Fitting a minibinder to ribosomal protein L7ae

A tryptophan sits in a loop of the Vibrio 50S ribosomal protein L7ae, its broad aromatic ring next to an oily stretch of strand and helix. That surface is the target for a 69-residue minibinder, which a script alters a few swaps at a time. All the structures and outcomes here are computer predictions, and none has been tested at the bench.

The target, possibly one domain of the protein: MQIQTQTRPYSRFNVLAQPTVPMNVSDQLLQKLANLSAQNQWILFTAECPRPDFAQLTASNIRCQNVIQMKASQTMTEMEIVMKAIRSGNAAAVVASDQIDLINQSLLSDLAREYGCEVFFVEGRAHKYH

The starting binder: GVEFEMEDAKSYKKYRKYFEKQGIPIEADAKTHEIEVKNIKSFDDMFAMLAVLKKFKGLKKVEAFLNAQ

The predicted pose of the binder on its target:
Amino acid sequence: MQIQTQTRPYSRFNVLAQPTVPMNVSDQLLQKLANLSAQNQWILFTAECPRPDFAQLTASNIRCQNVIQMKASQTMTEMEIVMKAIRSGNAAAVVASDQIDLINQSLLSDLAREYGCEVFFVEGRAHKYH
Amino acid sequence: GVEFEMEDAKSYKKYRKYFEKQGIPIEADAKTHEIEVKNIKSFDDMFAMLAVLKKFKGLKKVEAFLNAQ
Repeated sequence: MQIQTQTRPYSRFNVLAQPTVPMNVSDQLLQKLANLSAQNQWILFTAECPRPDFAQLTASNIRCQNVIQMKASQTMTEMEIVMKAIRSGNAAAVVASDQIDLINQSLLSDLAREYGCEVFFVEGRAHKYH
Repeated sequence: GVEFEMEDAKSYKKYRKYFEKQGIPIEADAKTHEIEVKNIKSFDDMFAMLAVLKKFKGLKKVEAFLNAQ
């Protein structure tokens, strides 16, 4: 028996469940991401970030082909994903949510500098009031 | 897994055939121009595939995940 679900149309499920919204981020951050994408470098967004509005990214000169959106993990925390992405040496930037506490944000920033990566923390996905 | 979308049907068909000729297991959706590359088990495998995708023309968006098994 196969490990994966057979024949299931997988991608449409996640798109409908996770609407896009413009990121609430500074122009300075967007400019840094644009510079990295212009160098054909990967920019990785964790699943806990707002799904980027590609119109916003394009308007900021970020090449969407250099953006990787992670899907939610059932086995790894956001912190673990960010650490692995930084240590891989393959992403020039990792964008993570501010649900990671400030002490760990500082530790991740130090780790990113060691591996030649930039890490950014943004407001996480919007939750409904209540 | 690594999932990507091509901007039009022509580029979708070109790269679907590329993976099929390589014998790489994929799932594909012609309506959305989406291709999912199967059998990605680690960050190293994921980034190796992403290095291939960097060379694709007409790549629109990329999603990745490692906990599908």

At the start, the binder's second helix rests on target Trp42 and its neighbors, while its fourth strand makes backbone hydrogen bonds to target Gln69 and Lys71. Each variant is built on the best design so far and compared with it.

Is binding lower or higher after K38L+F43V? Binder Lys38 is a loop residue with no lasting target contact, while Phe43, in the second helix, lies against target Met70, Ile81, Lys84 and Ala85.

Prediction: higher, and both swaps carry forward. Leu38 stays off the target, and Val43 meets target Met76 and Lys84. The binder shifts, bringing its Phe47 onto target Leu44 and Ala85. A smaller residue at 43 may let that ring settle in, though the swaps are not tested separately.

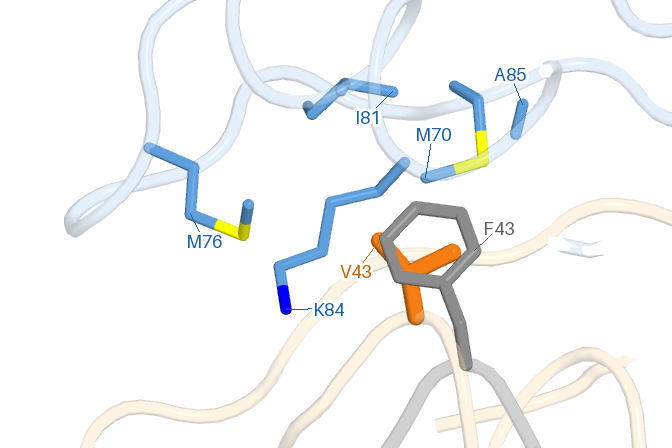
F43V, with the old side chain in gray, the new one in orange, and target Met70, Met76, Ile81, Lys84 and Ala85 in blue. Only one of the repeated predictions is pictured each time, with dashes for its possible hydrogen bonds; the text follows the consensus of the predictions, so the two can differ.

What does F47L+K61H do to affinity? The binder's helical Phe47 nestles among target Leu44, Ala85, Ser88, Asn90 and Ala91, and its fourth-strand Lys61 leans on target Phe54.

Prediction: affinity falls sharply. No reliable bound arrangement emerges, so there are no new contacts to read. Leucine may be too small to fill the ring's place, but His61 could share the blame.

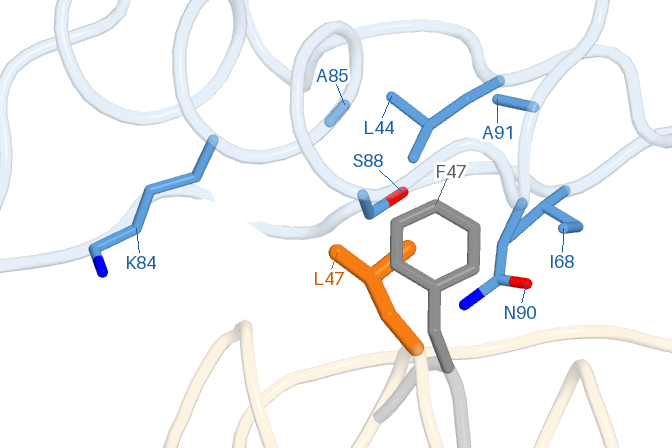
F47L among target Leu44, Ile68, Ala85, Ser88, Asn90 and Ala91.

Is F47Y+E63D a poorer binder than the best design so far? This variant adds a hydroxyl to that same ring and shortens binder Glu63, a fourth-strand residue that forms a salt bridge with target Arg51.

Prediction: yes, far poorer. Again the binder finds no convincing placement. A hydroxyl is costly to bury without a partner, so this result and the leucine one suggest a close fit around phenylalanine, although each involves a second swap.

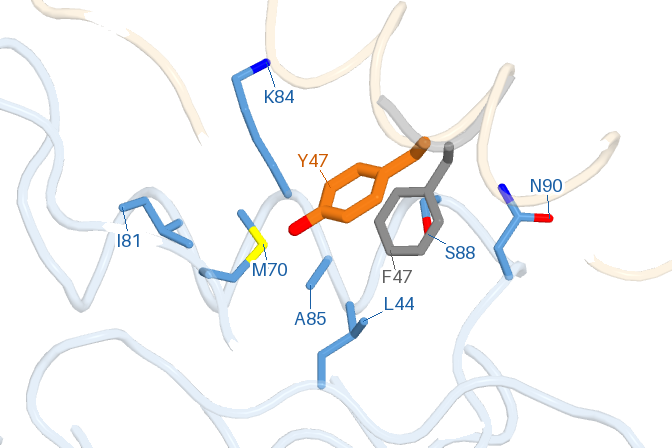
F47Y near target Leu44, Ile81, Ala85, Ser88 and Asn90.

Is binding preserved with K61R+A68P? Binder Lys61 rests on target Phe54, and Ala68, in the final loop, only grazes target Thr75.

Prediction: preserved and improved, so both swaps stay. Arg61 still lies on target Phe54, and Pro68 brushes target Gln74 and Thr75. The contacts hardly explain the gain. Arginine's flat tip may suit an aromatic neighbor, or proline may stiffen the loop.

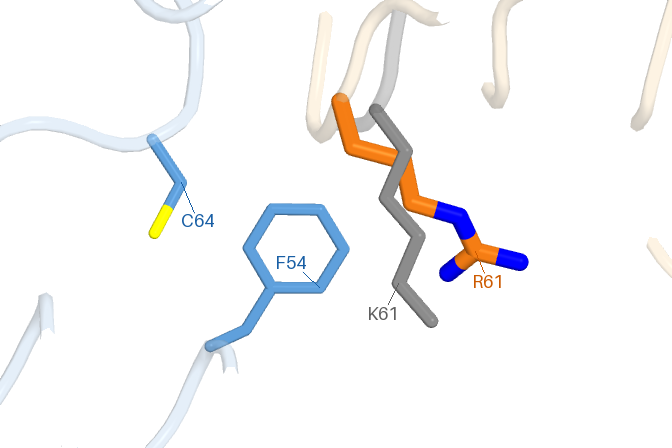
K61R beside target Phe54 and Cys64.

Does K41Y+F65R+N67D lower or raise binding? The binder's loop residues Lys41 and Asn67 have no consistent partners, while its fourth-strand Phe65 touches target Tyr10, Lys71 and Ala72.

Prediction: it raises binding, and this becomes the best design so far. Asp67 now hydrogen-bonds to target Ser73 and Thr75 and to the backbone of Gln74 and Thr75. Tyr41 skims target Met76, Arg65 lies against target Lys71 despite their like charges, and binder Glu27 gains a salt bridge to target Arg12. A carboxylate is well suited to a loop offering hydroxyls and backbone amides, making Asp67 the likeliest contributor of the three.

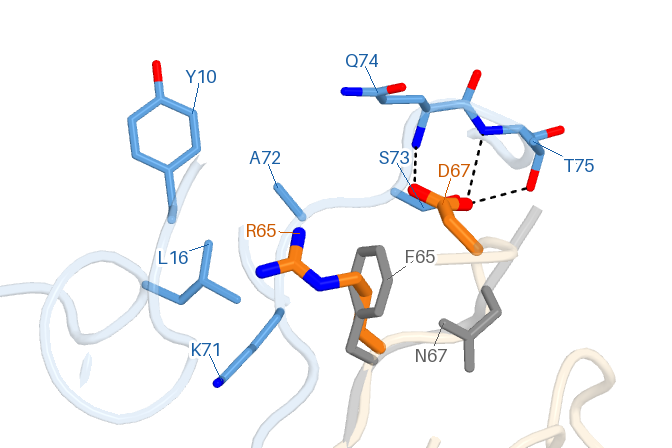
F65R and N67D with target Tyr10 and the stretch from Lys71 to Thr75.

How does E3Q+M46E affect affinity? Binder Glu3, on the first strand, touches target Phe13 and forms a salt bridge with target Lys71. The binder's helical Met46 sits on target Met70.

Prediction: affinity drops steeply. Gln3 hydrogen-bonds to target Lys71 but lacks the charge, and Glu46 makes no stable contact. The binder moves, and its Phe47 and Ala64 lose target Ala91 and Met70, respectively. Putting an acid against a greasy methionine probably hurts, as may giving up the salt bridge.

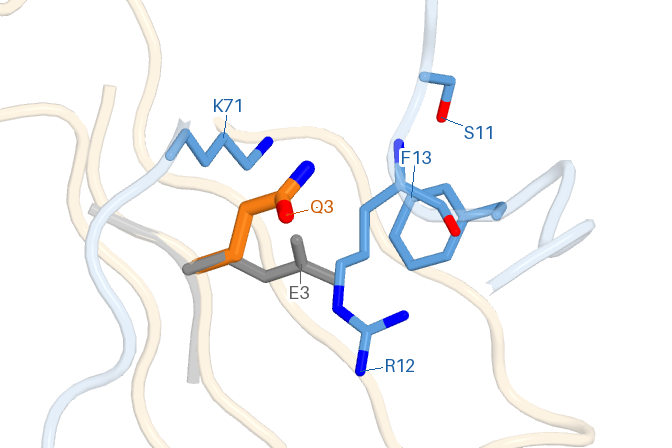
E3Q near target Ser11, Arg12, Phe13 and Lys71.

Does E27Y+L66W make a poorer binder? Binder Glu27, on the second strand, pairs with target Arg12, and Leu66, in the final loop, contacts target Met70 and Met76.

Prediction: yes, much poorer. Tyr27 lies against target Arg8 and Arg12, with no salt bridge, and Trp66 keeps target Met70 but loses Met76. As the binder shifts, its residues 63 and 64 lose their packing on target Gln69 and Met70. The bulky tryptophan may be levering the strand away, though Tyr27 could also matter.

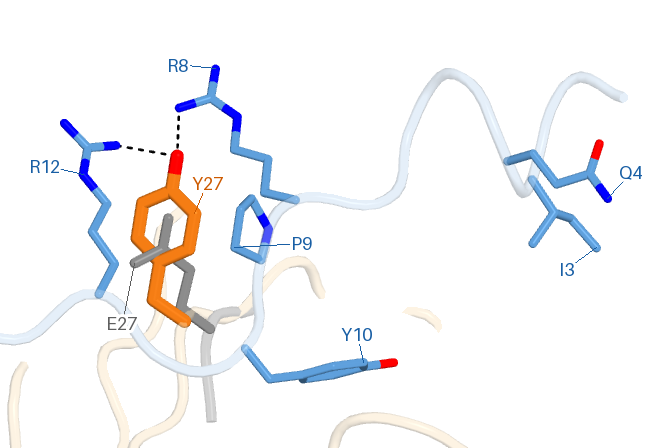
E27Y near target Arg8, Pro9, Tyr10 and Arg12.

Does binding survive R61A+L66F? Binder Arg61 lies on target Phe54, close to the like charge of target Arg51, and binder Leu66 bridges target Met70 and Met76.

Prediction: no, it is greatly reduced. Phe66 still reaches those methionines, and Ala61 trades target Phe54 for Phe13. The binder slides, and its Met46, Phe47 and Val62 lose target Met70, Ala91 and Ile68, respectively. Both rings tried at 66 accompany a displaced binder, hinting at limited room, but trimming Arg61 may cost something too.

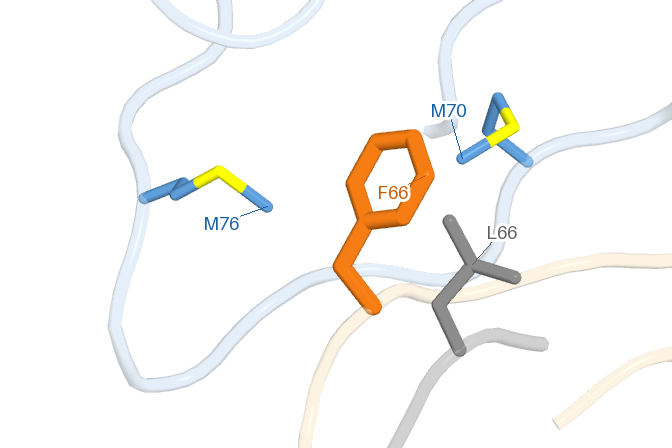
L66F against target Met70 and Met76.

Is binding lower or higher with A28Q+Y41M? Binder Ala28, on the second strand, just reaches target Arg12, and the binder's loop residue Tyr41 just reaches target Met76.

Prediction: neither; it is essentially the same, and the swaps are not kept. Neither new side chain holds a contact, and binder Glu27 loses its salt bridge to target Arg12. These peripheral interactions seem to count for little.

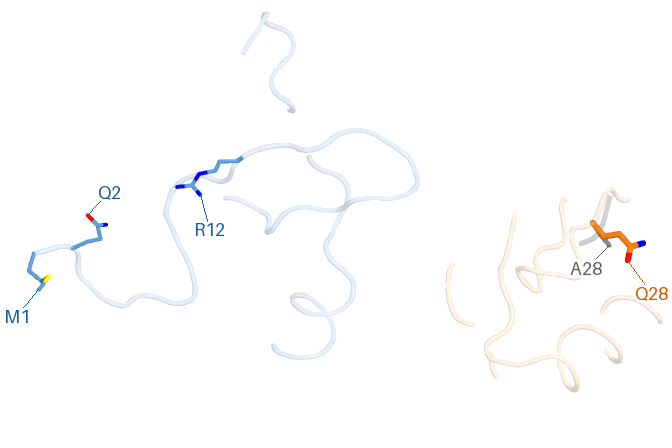
A28Q near target Met1, Gln2 and Arg12.

What happens to affinity with L59I+A64T+D67N? Binder Leu59, in a loop, touches target Gln65. Binder Ala64 bonds through its backbone to target Gln69 and Lys71 and packs against Met70, while binder Asp67 grips the target's Ser73 to Thr75 loop.

Prediction: affinity decreases greatly, with no dependable bound structure. Branched threonine might crowd the paired strands, and asparagine gives up the charge that suits the loop. With three swaps and no contacts to inspect, the cause stays open.

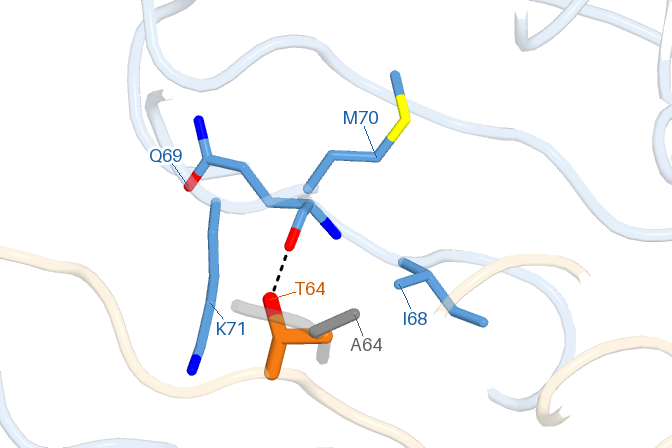
A64T alongside target Ile68, Gln69, Met70 and Lys71.

Is E27H+A28I+A64M poorer than the best design so far? Binder Glu27 pairs with target Arg12, which binder Ala28 grazes, and binder Ala64 sits against target Met70 where the strands meet.

Prediction: yes, poorer by a wide margin. His27 only brushes target Arg12, and Ile28 has no steady partner. Met64 keeps the backbone bonds and adds target Ile68, but the binder repositions. Its helix gains contacts at target Trp42 and Asn90, while its Met46 leaves target Met70 and its Phe47 leaves Trp42. Since the Arg12 salt bridge has already looked dispensable, bulk at 64 is the stronger suspect.

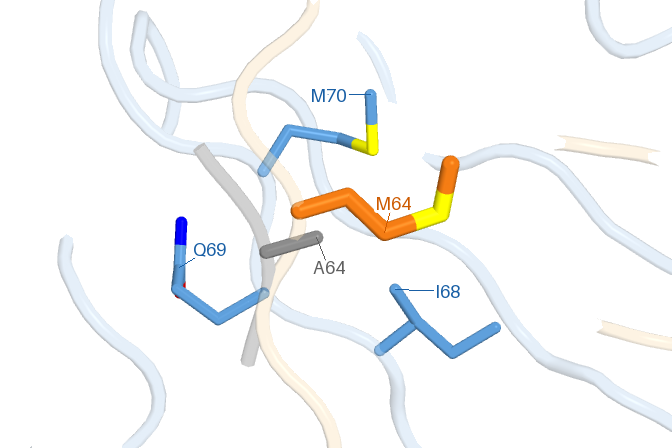
A64M next to target Ile68, Gln69 and Met70.

Is binding preserved after A30F+D44E? The binder's loop residue Ala30 has no regular target contact, and its helical Asp44 lightly touches target Ser88.

Prediction: yes, essentially preserved, and the best design so far stands. Neither new residue engages the target, and binder Asp29 slips off target Phe13. A large hydrophobic ring apparently earns nothing without a surface to meet.

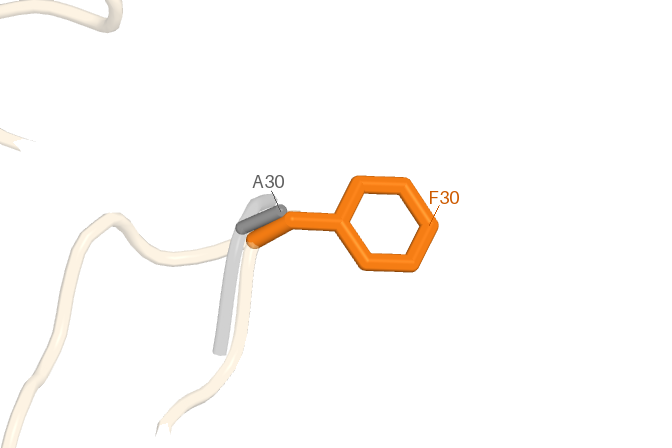
A30F, with no target residue near enough to be drawn.

Does A30T+R65Q leave binding lower or higher? Binder Ala30 sits clear of the target, while binder Arg65 presses against the similarly charged target Lys71.

Prediction: neither, so these swaps are set aside. Thr30 remains out of contact, and Gln65 still packs on target Lys71. The binder shifts, and its Glu27 and Asp29 let go of target Arg12 and Phe13. Removing the like charge brings no evident gain, perhaps because flexible side chains can keep their charged tips apart.

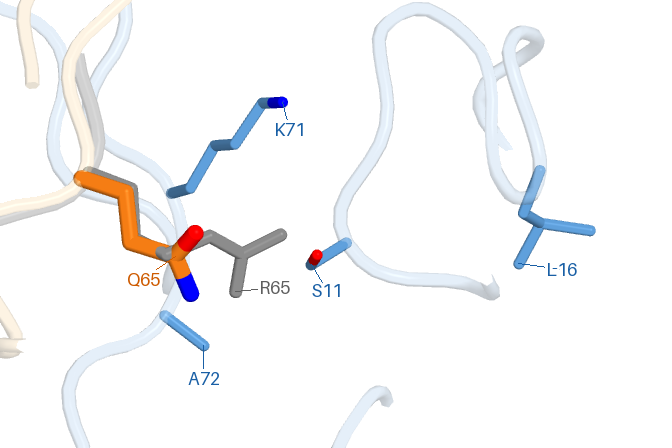
R65Q near target Ser11, Leu16, Lys71 and Ala72.

What is the effect of L50A+E63S on affinity? The binder's helical Leu50 covers target Trp42 and Ile68. Its Glu63 rests against target Gln69 and makes salt bridges to target Arg51 and Lys71.

Prediction: affinity increases, and both swaps carry forward. Ala50 keeps target Trp42, and Ser63 keeps target Gln69 without the salt bridges. The binder shifts so that its Met46 and Phe47 reach target Ile68, its Arg61 moves away from target Arg51, and its contacts with target Arg12 and Phe13 thin out. Closer hydrophobic packing may outweigh the lost charge pairs, though neither swap can be credited alone.

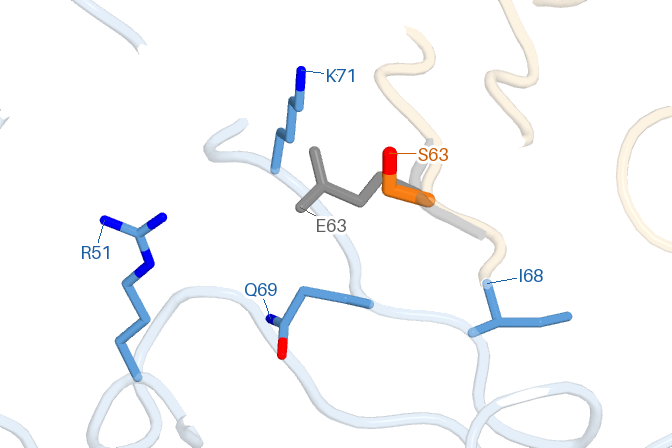
E63S among target Arg51, Ile68, Gln69 and Lys71.

Does E3R+L59Y give a poorer binder? Binder Glu3 holds its salt bridge to target Lys71, and binder Leu59 leans on target Gln65.

Prediction: yes, a poorer binder. Arg3 has no lasting contact. Tyr59 keeps target Gln65 and adds a hydrogen bond to its backbone, and binder Lys54 gains hydrogen bonds to target Asn40 and Asn66. The lost charge pair is the likelier cause, consistent with the earlier variant carrying glutamine at 3.

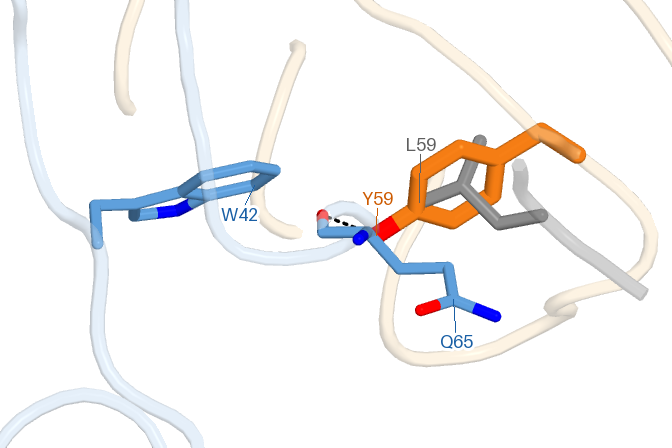
L59Y beside target Trp42 and Gln65.

Does binding hold up with A64H+D67T? Binder Ala64 pairs with the target backbone and touches target Met70, and binder Asp67 hydrogen-bonds to the loop around target Ser73.

Prediction: no, it is heavily reduced. His64 keeps alanine's contacts, but Thr67 loses the loop entirely. Binder Leu66 picks up target Ser73 and Ile81, while binder Met46 comes off target Met70, as it did with methionine at 64. Crowding and the missing carboxylate are both plausible causes.

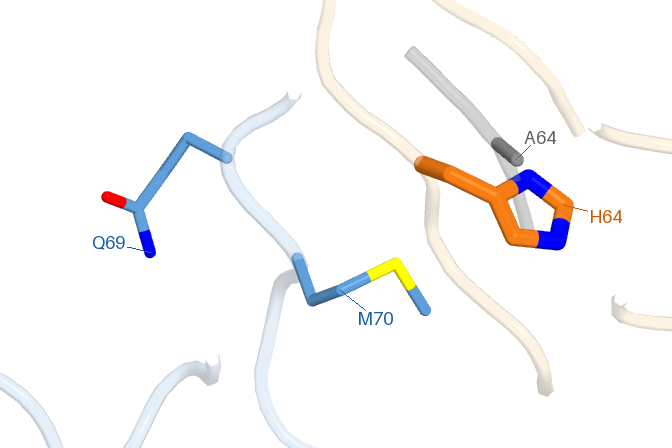
A64H against target Gln69 and Met70.

Is binding lower or higher after K60R+R65K? On the binder's fourth strand, Lys60 skims target Cys64 and Gln65, and Arg65 lies along target Lys71.

Prediction: about the same, and the swaps are not kept. Arg60 forms a backbone hydrogen bond with target Gln65. Lys65 stays on target Lys71 and bonds to the backbone of Ala72, while binder Glu3 and Glu34 reach target Phe13. These additions may be too exposed to matter.

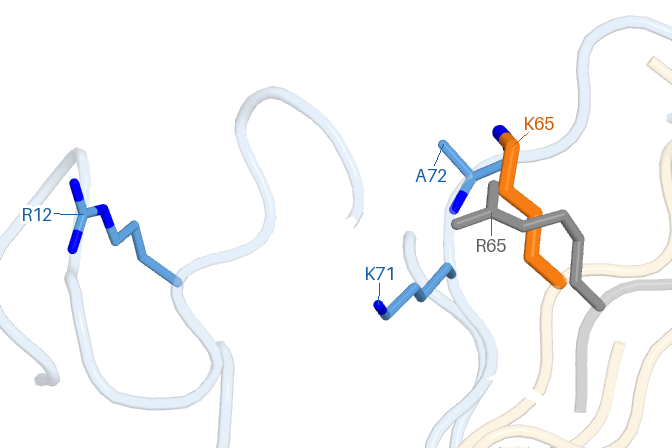
R65K near target Arg12, Lys71 and Ala72.

The best design overall is the L50A+E63S variant, which also carries K38L+K41Y+F43V+K61R+F65R+N67D+A68P. It is predicted to bind far better than the start, with a confidently modelled interface.

Its sequence: GVEFEMEDAKSYKKYRKYFEKQGIPIEADAKTHEIEVLNIYSVDDMFAMAAVLKKFKGLKRVSARLDPQ

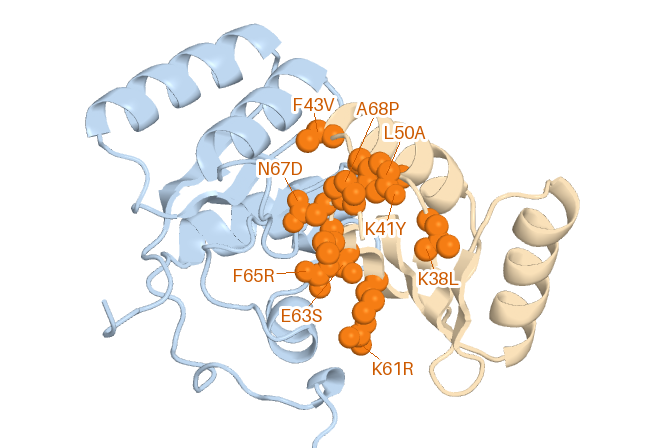
The final complex, with the target in pale blue, the binder in pale orange, and side chains that differ from the start as orange spheres.

The predictions favor a binder with a snug hydrophobic helix. Phenylalanine at 47 is its center, reaching target Trp42, Leu44, Ile68 and the surface from Ala85 to Ala91. Methionine at 46 covers target Ile68 and Met70, smaller residues at 43 and 50 appear to make room, and lysine at 54 meets target Asn40 and Trp42.

They also favor a binder strand paired with target Gln69 and Lys71, with valine at 62 and alanine at 64, followed by leucine at 66 on target Met70 and Met76. The useful acids appear to be glutamate at 3, facing target Lys71, and aspartate at 67, facing the target's Ser73 to Thr75 loop. Salt bridges to target Arg12 and Arg51 look optional, and binder position 65 accepts arginine, lysine or glutamine.

Because the swaps come in groups, the warnings are inferences too. The predictions lean against replacing binder Phe47, putting a charge at 46, enlarging 64, placing a ring at 66, or removing the acids at 3 and 67.